Client: My target is an ABM domain-containing protein, with this sequence: MSYIRITRFSVDPSKADLAIERRATLIKTVRAGHPGLIDARLVRVDERSYLDIWRWESQAALDAASATVPGSPEAGAAFSVVENPTLEAQGELVDES

The starting design is a 63-residue minibinder: MTTEEKIEEVLEGFPASVKAWINIEGPLLPSASDEEYKKLIASFENMLKSHSERYEKLIKELQ

Here is the predicted structure of the unmutated complex.
């Protein structure tokens, strides 16, 4: 059963394009090493606030990525341009239409 | 990219990675099973090791 992780972060509006570019680079690298990443959707909630919704094939796929992705240079680059990244929620995807 | 620019990028990235791990993975620790706890600690240790290895590589390039 697929597994969703939602993170929240803020971005200075002047850095928003850079944050999105670095996120795209990170996702490309993550997919190359972790084919269990199904998709990633970024939602802008207001001028500064974002929800980042990543879907994994399973919790095991997310756990496998969590072993190495946080230490990657692409993760560091992406996180260095955002503020206050936090875990909003995570759980199993039990229904979609 | 020059070696100096690589060093600056790593120095900016490491604190951000640590803060992100603490804020994203850290909240999972209080309710973690023994197996989940072991995975979380390994994740944090691997992050530190990865950065240490990158620093060693950059130091060797300066020599």
């Amino acid at each position: 059963m697929s597994y969703i992780r939602i993170t929240r972060f803020s971005v200075d509006p002047s850095k928003a394009d850079l944050a999105i570019e670095r996120r795209a680079t990170l996702i490309k690298t993550v997919r190359a090493g972790h084919p269990g990443l199904i998709d990633a959707r970024l939602v802008r909630v207001d001028e500064r606030s974002y929800l980042d919704i990543w879907r994994w094939e399973s919790q095991a796929a997310l756990d496998a990525a969590s072993a190495t992705v946080p230490g990657s240079p692409e993760a560091g680059a992406a996180f260095s341009v955002v503020e206050n990244p936090t875990l909003e929620a995570q759980g199993e995807l039990v229904d979609e239409s | 990219m020059t070696t100096e620019e690589k060093i600056e990028e790593v120095l900016e990235g490491f604190p951000a990675s640590v803060k992100a791990w603490i804020n994203i993975e850290g909240p999972l620790l209080p309710s973690a099973s023994d197996e989940e706890y072991k995975k979380l600690i390994a994740s944090f240790e691997n992050m530190l090791k990865s950065h240490s290895e990158r620093y060693e590589k950059l130091i060797k390039e300066l020599q």

Where does it sit on the target?

Consultant: Every structure and outcome here is computed, and none is measured. The binder's first helix lays Ala16, Ala20 and Ile24 against target Phe79, then reaches a strand, where binder Asn23 makes a backbone hydrogen bond with target Leu87. Its second helix follows the target from Asp63 to Pro73, hydrogen-bonding to exposed backbone along the way.

Client: Call the best design so far the baseline. If it acquires E25W and R54T, which way does binding move?

Consultant: Downward, by prediction, so neither is kept. In the first helix, binder Glu25 forms a salt bridge with target Arg5, whereas tryptophan rests on target Pro70. In the second, Thr54 still touches target Pro73 but lacks arginine's hydrogen bond to the target's Gly71 backbone. Either lost polar contact could be responsible.

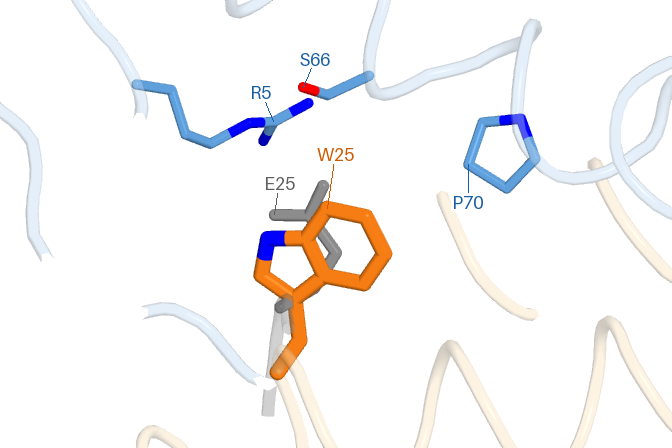
E25W beside target Arg5, Ser66 and Pro70, with the old side chain gray, the new one orange and target residues blue. In every panel, a dashed line is a polar contact in that particular model; some don't hold up in repeat predictions, and the text doesn't count them.

Client: Does the S43V and H51T variant weaken or strengthen the association?

Consultant: It is predicted to weaken it greatly, and the baseline stands. In the second helix, Val43 trades serine's hydrogen bond to the target's Ser66 backbone for packing against Ala67 and Pro70. Binder Thr51 loses histidine's contact with target Gly71. Valine has no hydroxyl and threonine has little reach, so both may contribute.

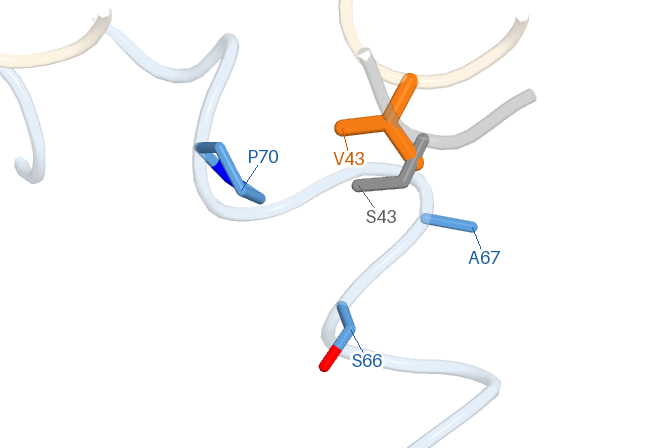
S43V beside target Ser66, Ala67 and Pro70.

Client: Is E25D a neutral substitution?

Consultant: No, it is predicted to be detrimental, so Glu25 stays. Aspartate still pairs with target Arg5, but binder Trp21 leaves target Pro70, and binder Asn23 loses its hold on target Thr86 and Leu87. The shorter side chain may keep its salt bridge only by pulling the helix out of place.

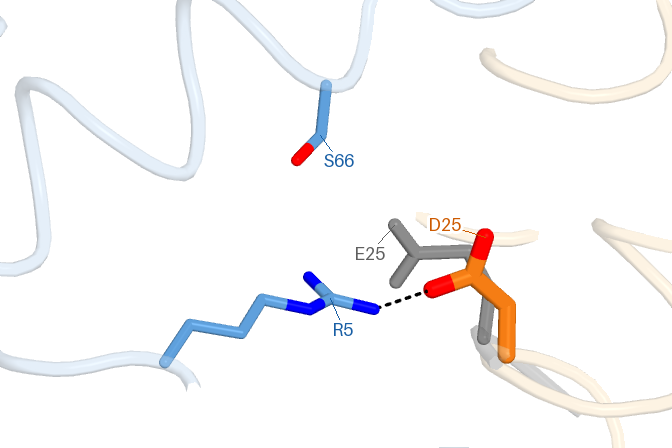
E25D beside target Arg5 and Ser66.

Client: Does the M47Y and R54I variant outperform the baseline?

Consultant: No, it is expected to underperform badly, and both are dropped. In the baseline's second helix, Met47 lies against target Pro70 and Gly71, while Arg54 engages target Gly71 and Pro73. The variant cannot be placed reliably on the target, so its contacts are unknown. A rigid ring may fit less well than flexible methionine, and isoleucine's side chain cannot hydrogen-bond.

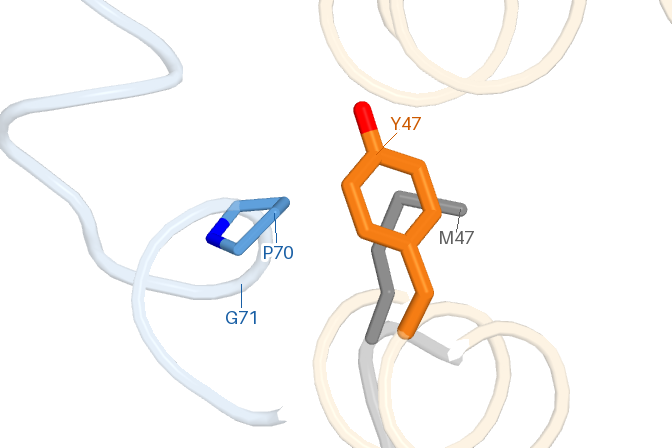
M47Y with target Pro70 and Gly71.

Client: Is the E9V variant a stronger or weaker binder?

Consultant: Neither, it is predicted to be about on par, and Glu9 remains. Neither side chain at this first-helix position makes a lasting target contact. Binder Asn23 and Ser50 lose hydrogen bonds to the target backbone, at no evident cost.

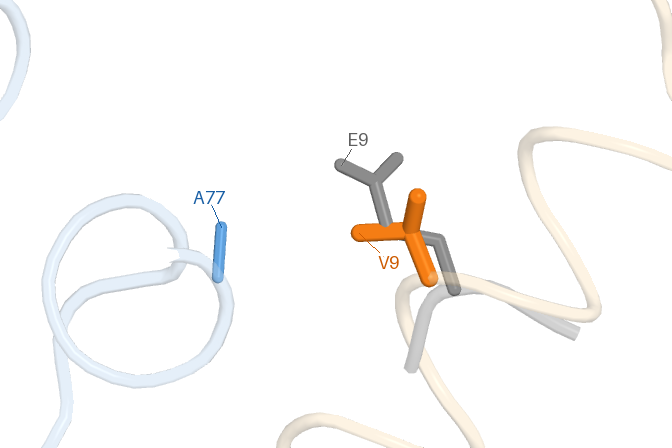
E9V with target Ala77.

Client: Suppose the baseline acquires K39R. Where does binding go?

Consultant: Probably nowhere, as the prediction is flat, so Lys39 stays. From the second helix, either residue packs against target Asp63 and forms a salt bridge with it. Arginine adds a hydrogen bond to target Ser66, and binder Glu12 gains one to target Ser80, but extra contacts need not bring a net benefit.

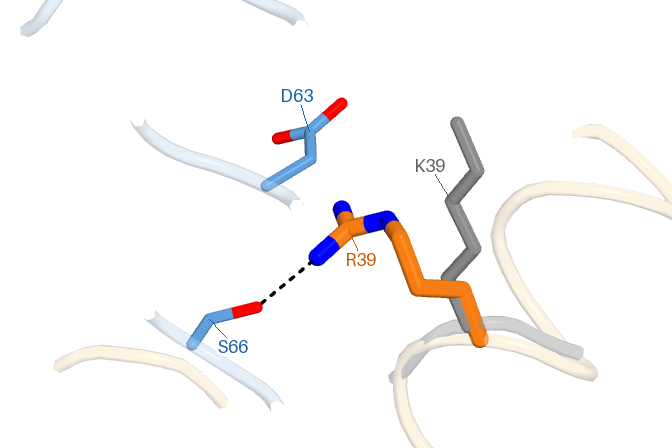
K39R beside target Asp63 and Ser66.

Client: Do N23Y and N46Y together weaken or strengthen the association?

Consultant: They weaken it sharply in the prediction, and neither is adopted. Binder Asn23 normally nestles against target Thr86 and pairs with the Leu87 backbone, while binder Asn46 hydrogen-bonds to the backbone of target Ala67. No dependable arrangement emerges with the tyrosines. Their bulk may crowd these close approaches, though I cannot say which matters more.

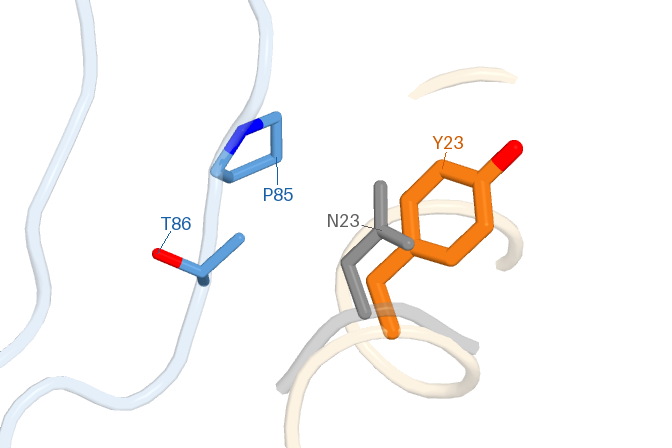
N23Y with target Pro85 and Thr86.

Client: Is G13N neutral for binding?

Consultant: No, it is predicted to be beneficial, and this variant becomes the baseline. Gly13, in the binder's first helix, only grazes target Gly76, whereas asparagine packs against it. Glycine leaves the target backbone exposed, and a modest side chain plausibly fills the gap. Binder Ser50 loses its hydrogen bond to target Gly71.

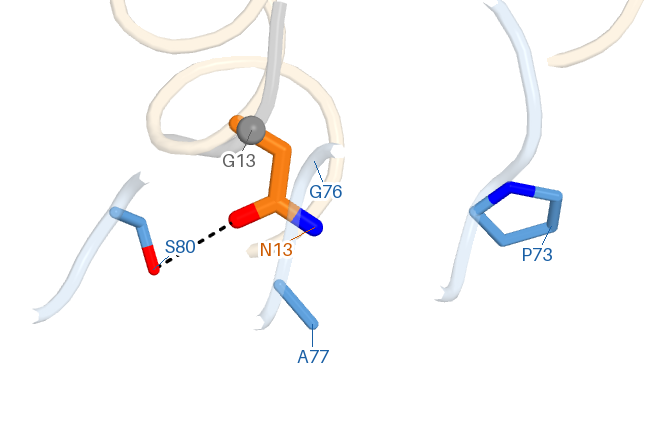
G13N beside target Pro73, Gly76, Ala77 and Ser80.

Client: Does a variant with N13G and E25M outperform this baseline?

Consultant: No, it underperforms in the model, so Asn13 and Glu25 stay. Glycine gives up the packing against target Gly76, and methionine swaps the salt bridge with target Arg5 for contact with Ser66. Undoing a favorable substitution probably costs something, so methionine's own share is unclear.

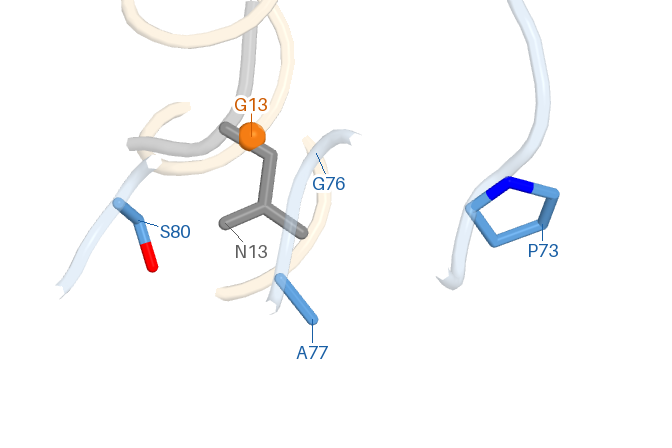
N13G beside target Pro73, Gly76, Ala77 and Ser80.

Client: Is the S17L and L28Y variant stronger or weaker?

Consultant: Much weaker, by prediction, and it is set aside. Both positions are in the first helix. Ser17 only brushes target Pro70 and Gly76, while leucine settles against Ala75, Gly76 and Phe79. However, binder Tyr28 loses leucine's packing with target Leu87 and Gln90, and binder Ala16 and Trp21 come off target Phe79 and Pro70, respectively. Either larger residue might unseat the helix.

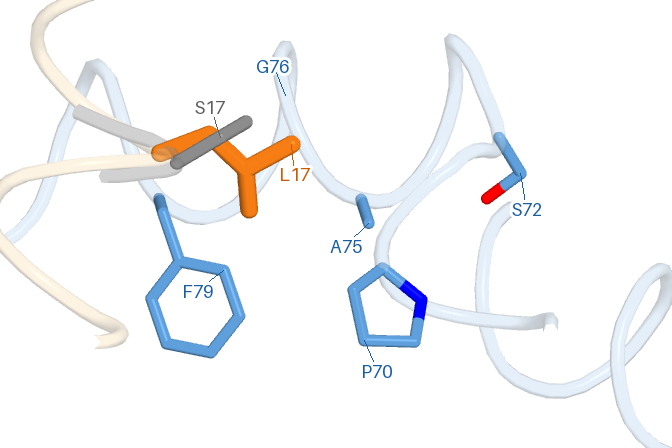
S17L beside target Pro70, Ala75, Gly76 and Phe79.

Client: With Asn13 in place, which way would E25D move binding?

Consultant: Downward again, the prediction says, so the baseline holds. The salt bridge with target Arg5 survives, but binder Trp21 loses target Pro70, and binder Asn23 loses target Pro85 and Thr86. Similar losses in both backgrounds suggest that glutamate's length matters even when the charge is preserved.

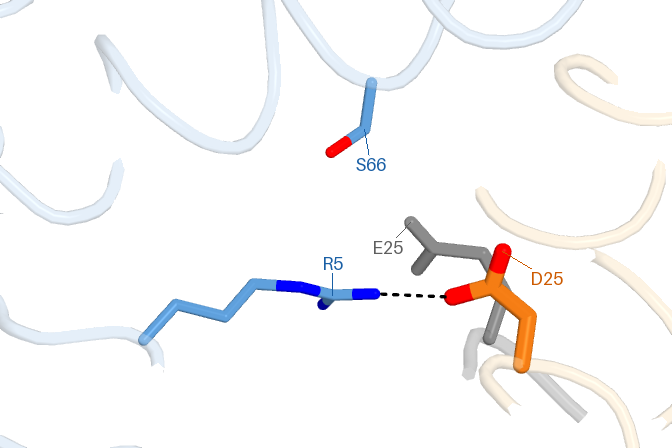
E25D with target Arg5 and Ser66.

Client: Does pairing S43V with R54Y weaken or strengthen the association?

Consultant: The computed association is far weaker, and neither is retained. Binder Ser43 and Arg54 donate hydrogen bonds to the target backbone at Ser66 and Gly71. Replacing both may loosen the second helix, but the variant's placement is too uncertain to show new contacts.

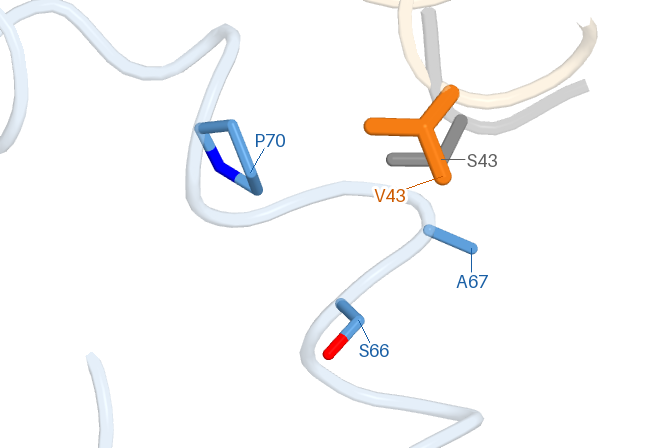
S43V with target Ser66, Ala67 and Pro70.

Client: Is the combination of E36R and H51W neutral?

Consultant: No, it is predicted to help, and both join the baseline. In the second helix, Glu36 has no stable target contact, whereas arginine reverses the charge and forms a salt bridge with target Asp63. Binder His51 only skims target Gly71, while tryptophan spreads over Gly71, Pro73 and Gly76 and hydrogen-bonds to the Pro70 backbone. A broad ring with an NH donor seems well suited to this glycine- and proline-rich surface, but neither substitution can be credited alone. Binder Asn23 meanwhile loses its bond to target Leu87.

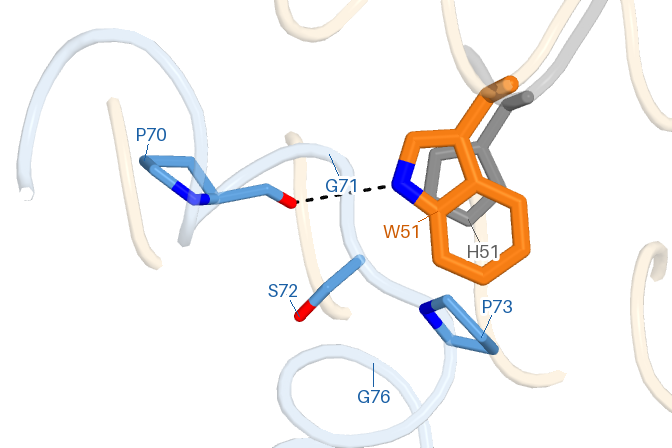
H51W beside target Pro70, Gly71, Ser72, Pro73 and Gly76.

Client: Does the N23V and I24F variant outperform that baseline?

Consultant: No, its predicted binding falls far short, so both are discarded. Binder Val23 touches target Pro85 as well as Thr86. Binder Phe24 keeps isoleucine's contacts with target Thr7, Phe79, Pro85 and Thr86 and adds Leu87. Binder Lys39 loses its salt bridge to target Asp63, but the contacts do not readily explain so large a drop.

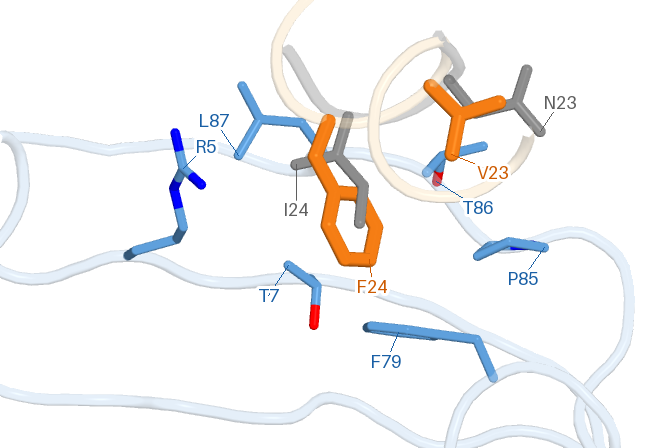
I24F and N23V beside target Thr7, Phe79, Pro85, Thr86 and Leu87.

Client: Is the L28D variant a stronger or weaker binder?

Consultant: Weaker, as modelled, so Leu28 stays. Leucine packs against target Leu87 and Gln90, whereas aspartate hardly reaches Leu87. A short, charged side chain is probably a poor partner for that nonpolar residue. Binder Ile24 also loses target Thr7, and binder Arg36 loses its salt bridge.

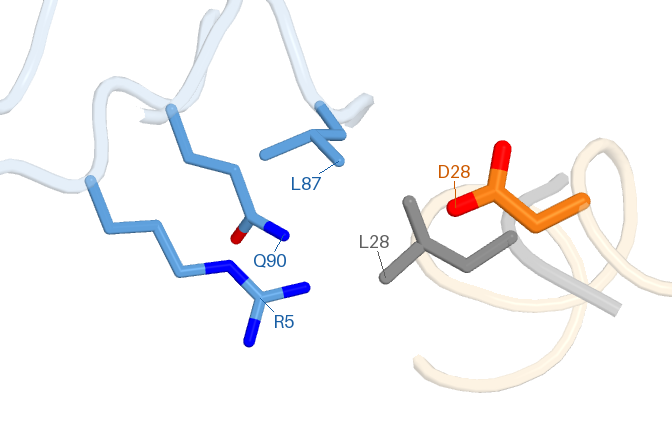
L28D beside target Arg5, Leu87 and Gln90.

Client: If the baseline takes on N13G and P15A, which way does binding move?

Consultant: Upward, by prediction, and both are carried forward. Gly13 gives up asparagine's packing with target Gly76 and its hydrogen bond to Ser80, and binder position 15 has no persistent contact either way. Yet binder Ser17, Asn23 and Glu25 gain hydrogen bonds to target Pro70, Leu87 and Ser66, respectively. Replacing rigid proline may let the first helix settle differently. That is an inference, since P15A never appears alone, and the earlier isolated comparison favors asparagine at position 13.

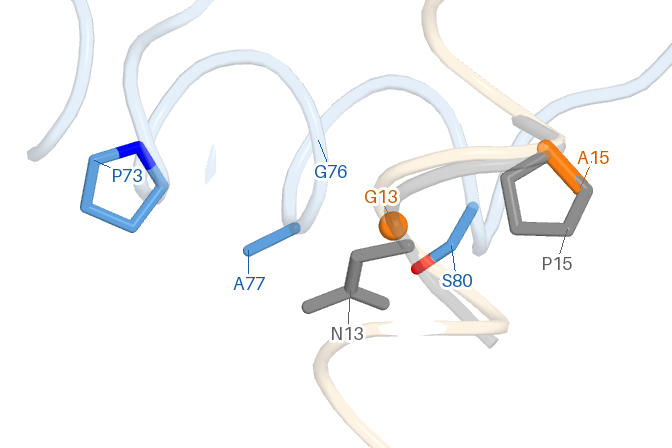
N13G and P15A with target Pro73, Gly76, Ala77 and Ser80.

Client: Do E25V and K39R weaken or strengthen the association?

Consultant: They are expected to weaken it, and the baseline is unchanged. Valine loses glutamate's bonds to target Arg5 and Ser66, and Arg39 fails to hold target Asp63 as lysine does. Binder Ser43 and Asn46 also lose their hydrogen bonds to the target backbone. Because K39R alone is about neutral in the starting design, valine is the likelier cause.

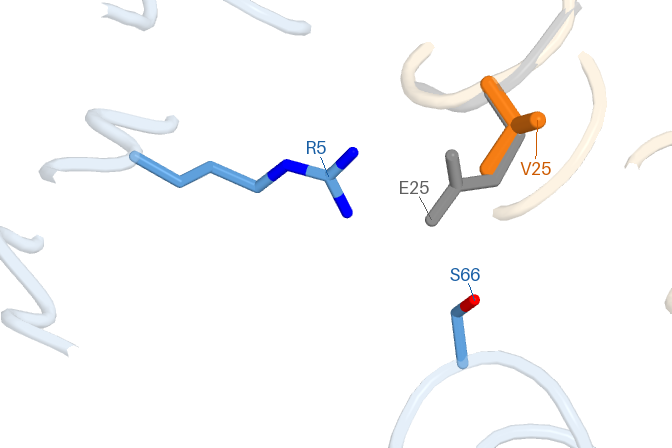
E25V beside target Arg5 and Ser66.

Client: Which design is best overall?

Consultant: The one carrying P15A, E36R and H51W, with position 13 back at glycine. It is predicted to bind far better than the start, and its modelled interface is a confident one. Its sequence is: MTTEEKIEEVLEGFAASVKAWINIEGPLLPSASDERYKKLIASFENMLKSWSERYEKLIKELQ

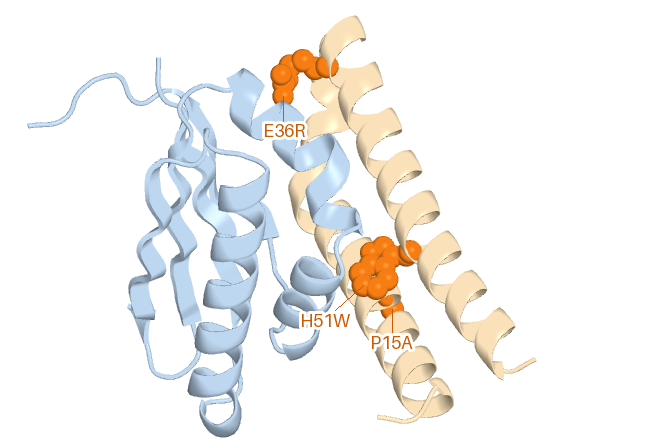
The final complex, with the target pale blue, the binder pale orange and side chains that differ from the start as orange spheres.

Client: What does this target want from a binder?

Consultant: On the binder's first helix, the predictions favor small Ala16 and Ala20 against target Phe79, aromatic Trp21 on target Pro70, and compact Asn23 with aliphatic Ile24 and Leu28 along the strands. Position 25 does best as glutamate, with both the charge and the reach for target Arg5.

On the second helix, they favor positive side chains at 36 and 39 near target Asp63, hydrogen-bond donors at 43, 46 and 54 for the exposed backbone, and flexible Met47 with broad Trp51 around target Pro70 and Gly71. Several of these preferences rest on paired substitutions or on contacts alone.

The predictions argue against shortening or neutralizing binder Glu25, placing aspartate at 28, trading the backbone-binding polar residues for hydrophobic ones, and adding bulk at 17, 23, 24, 28 or 47, even where it brings extra contacts.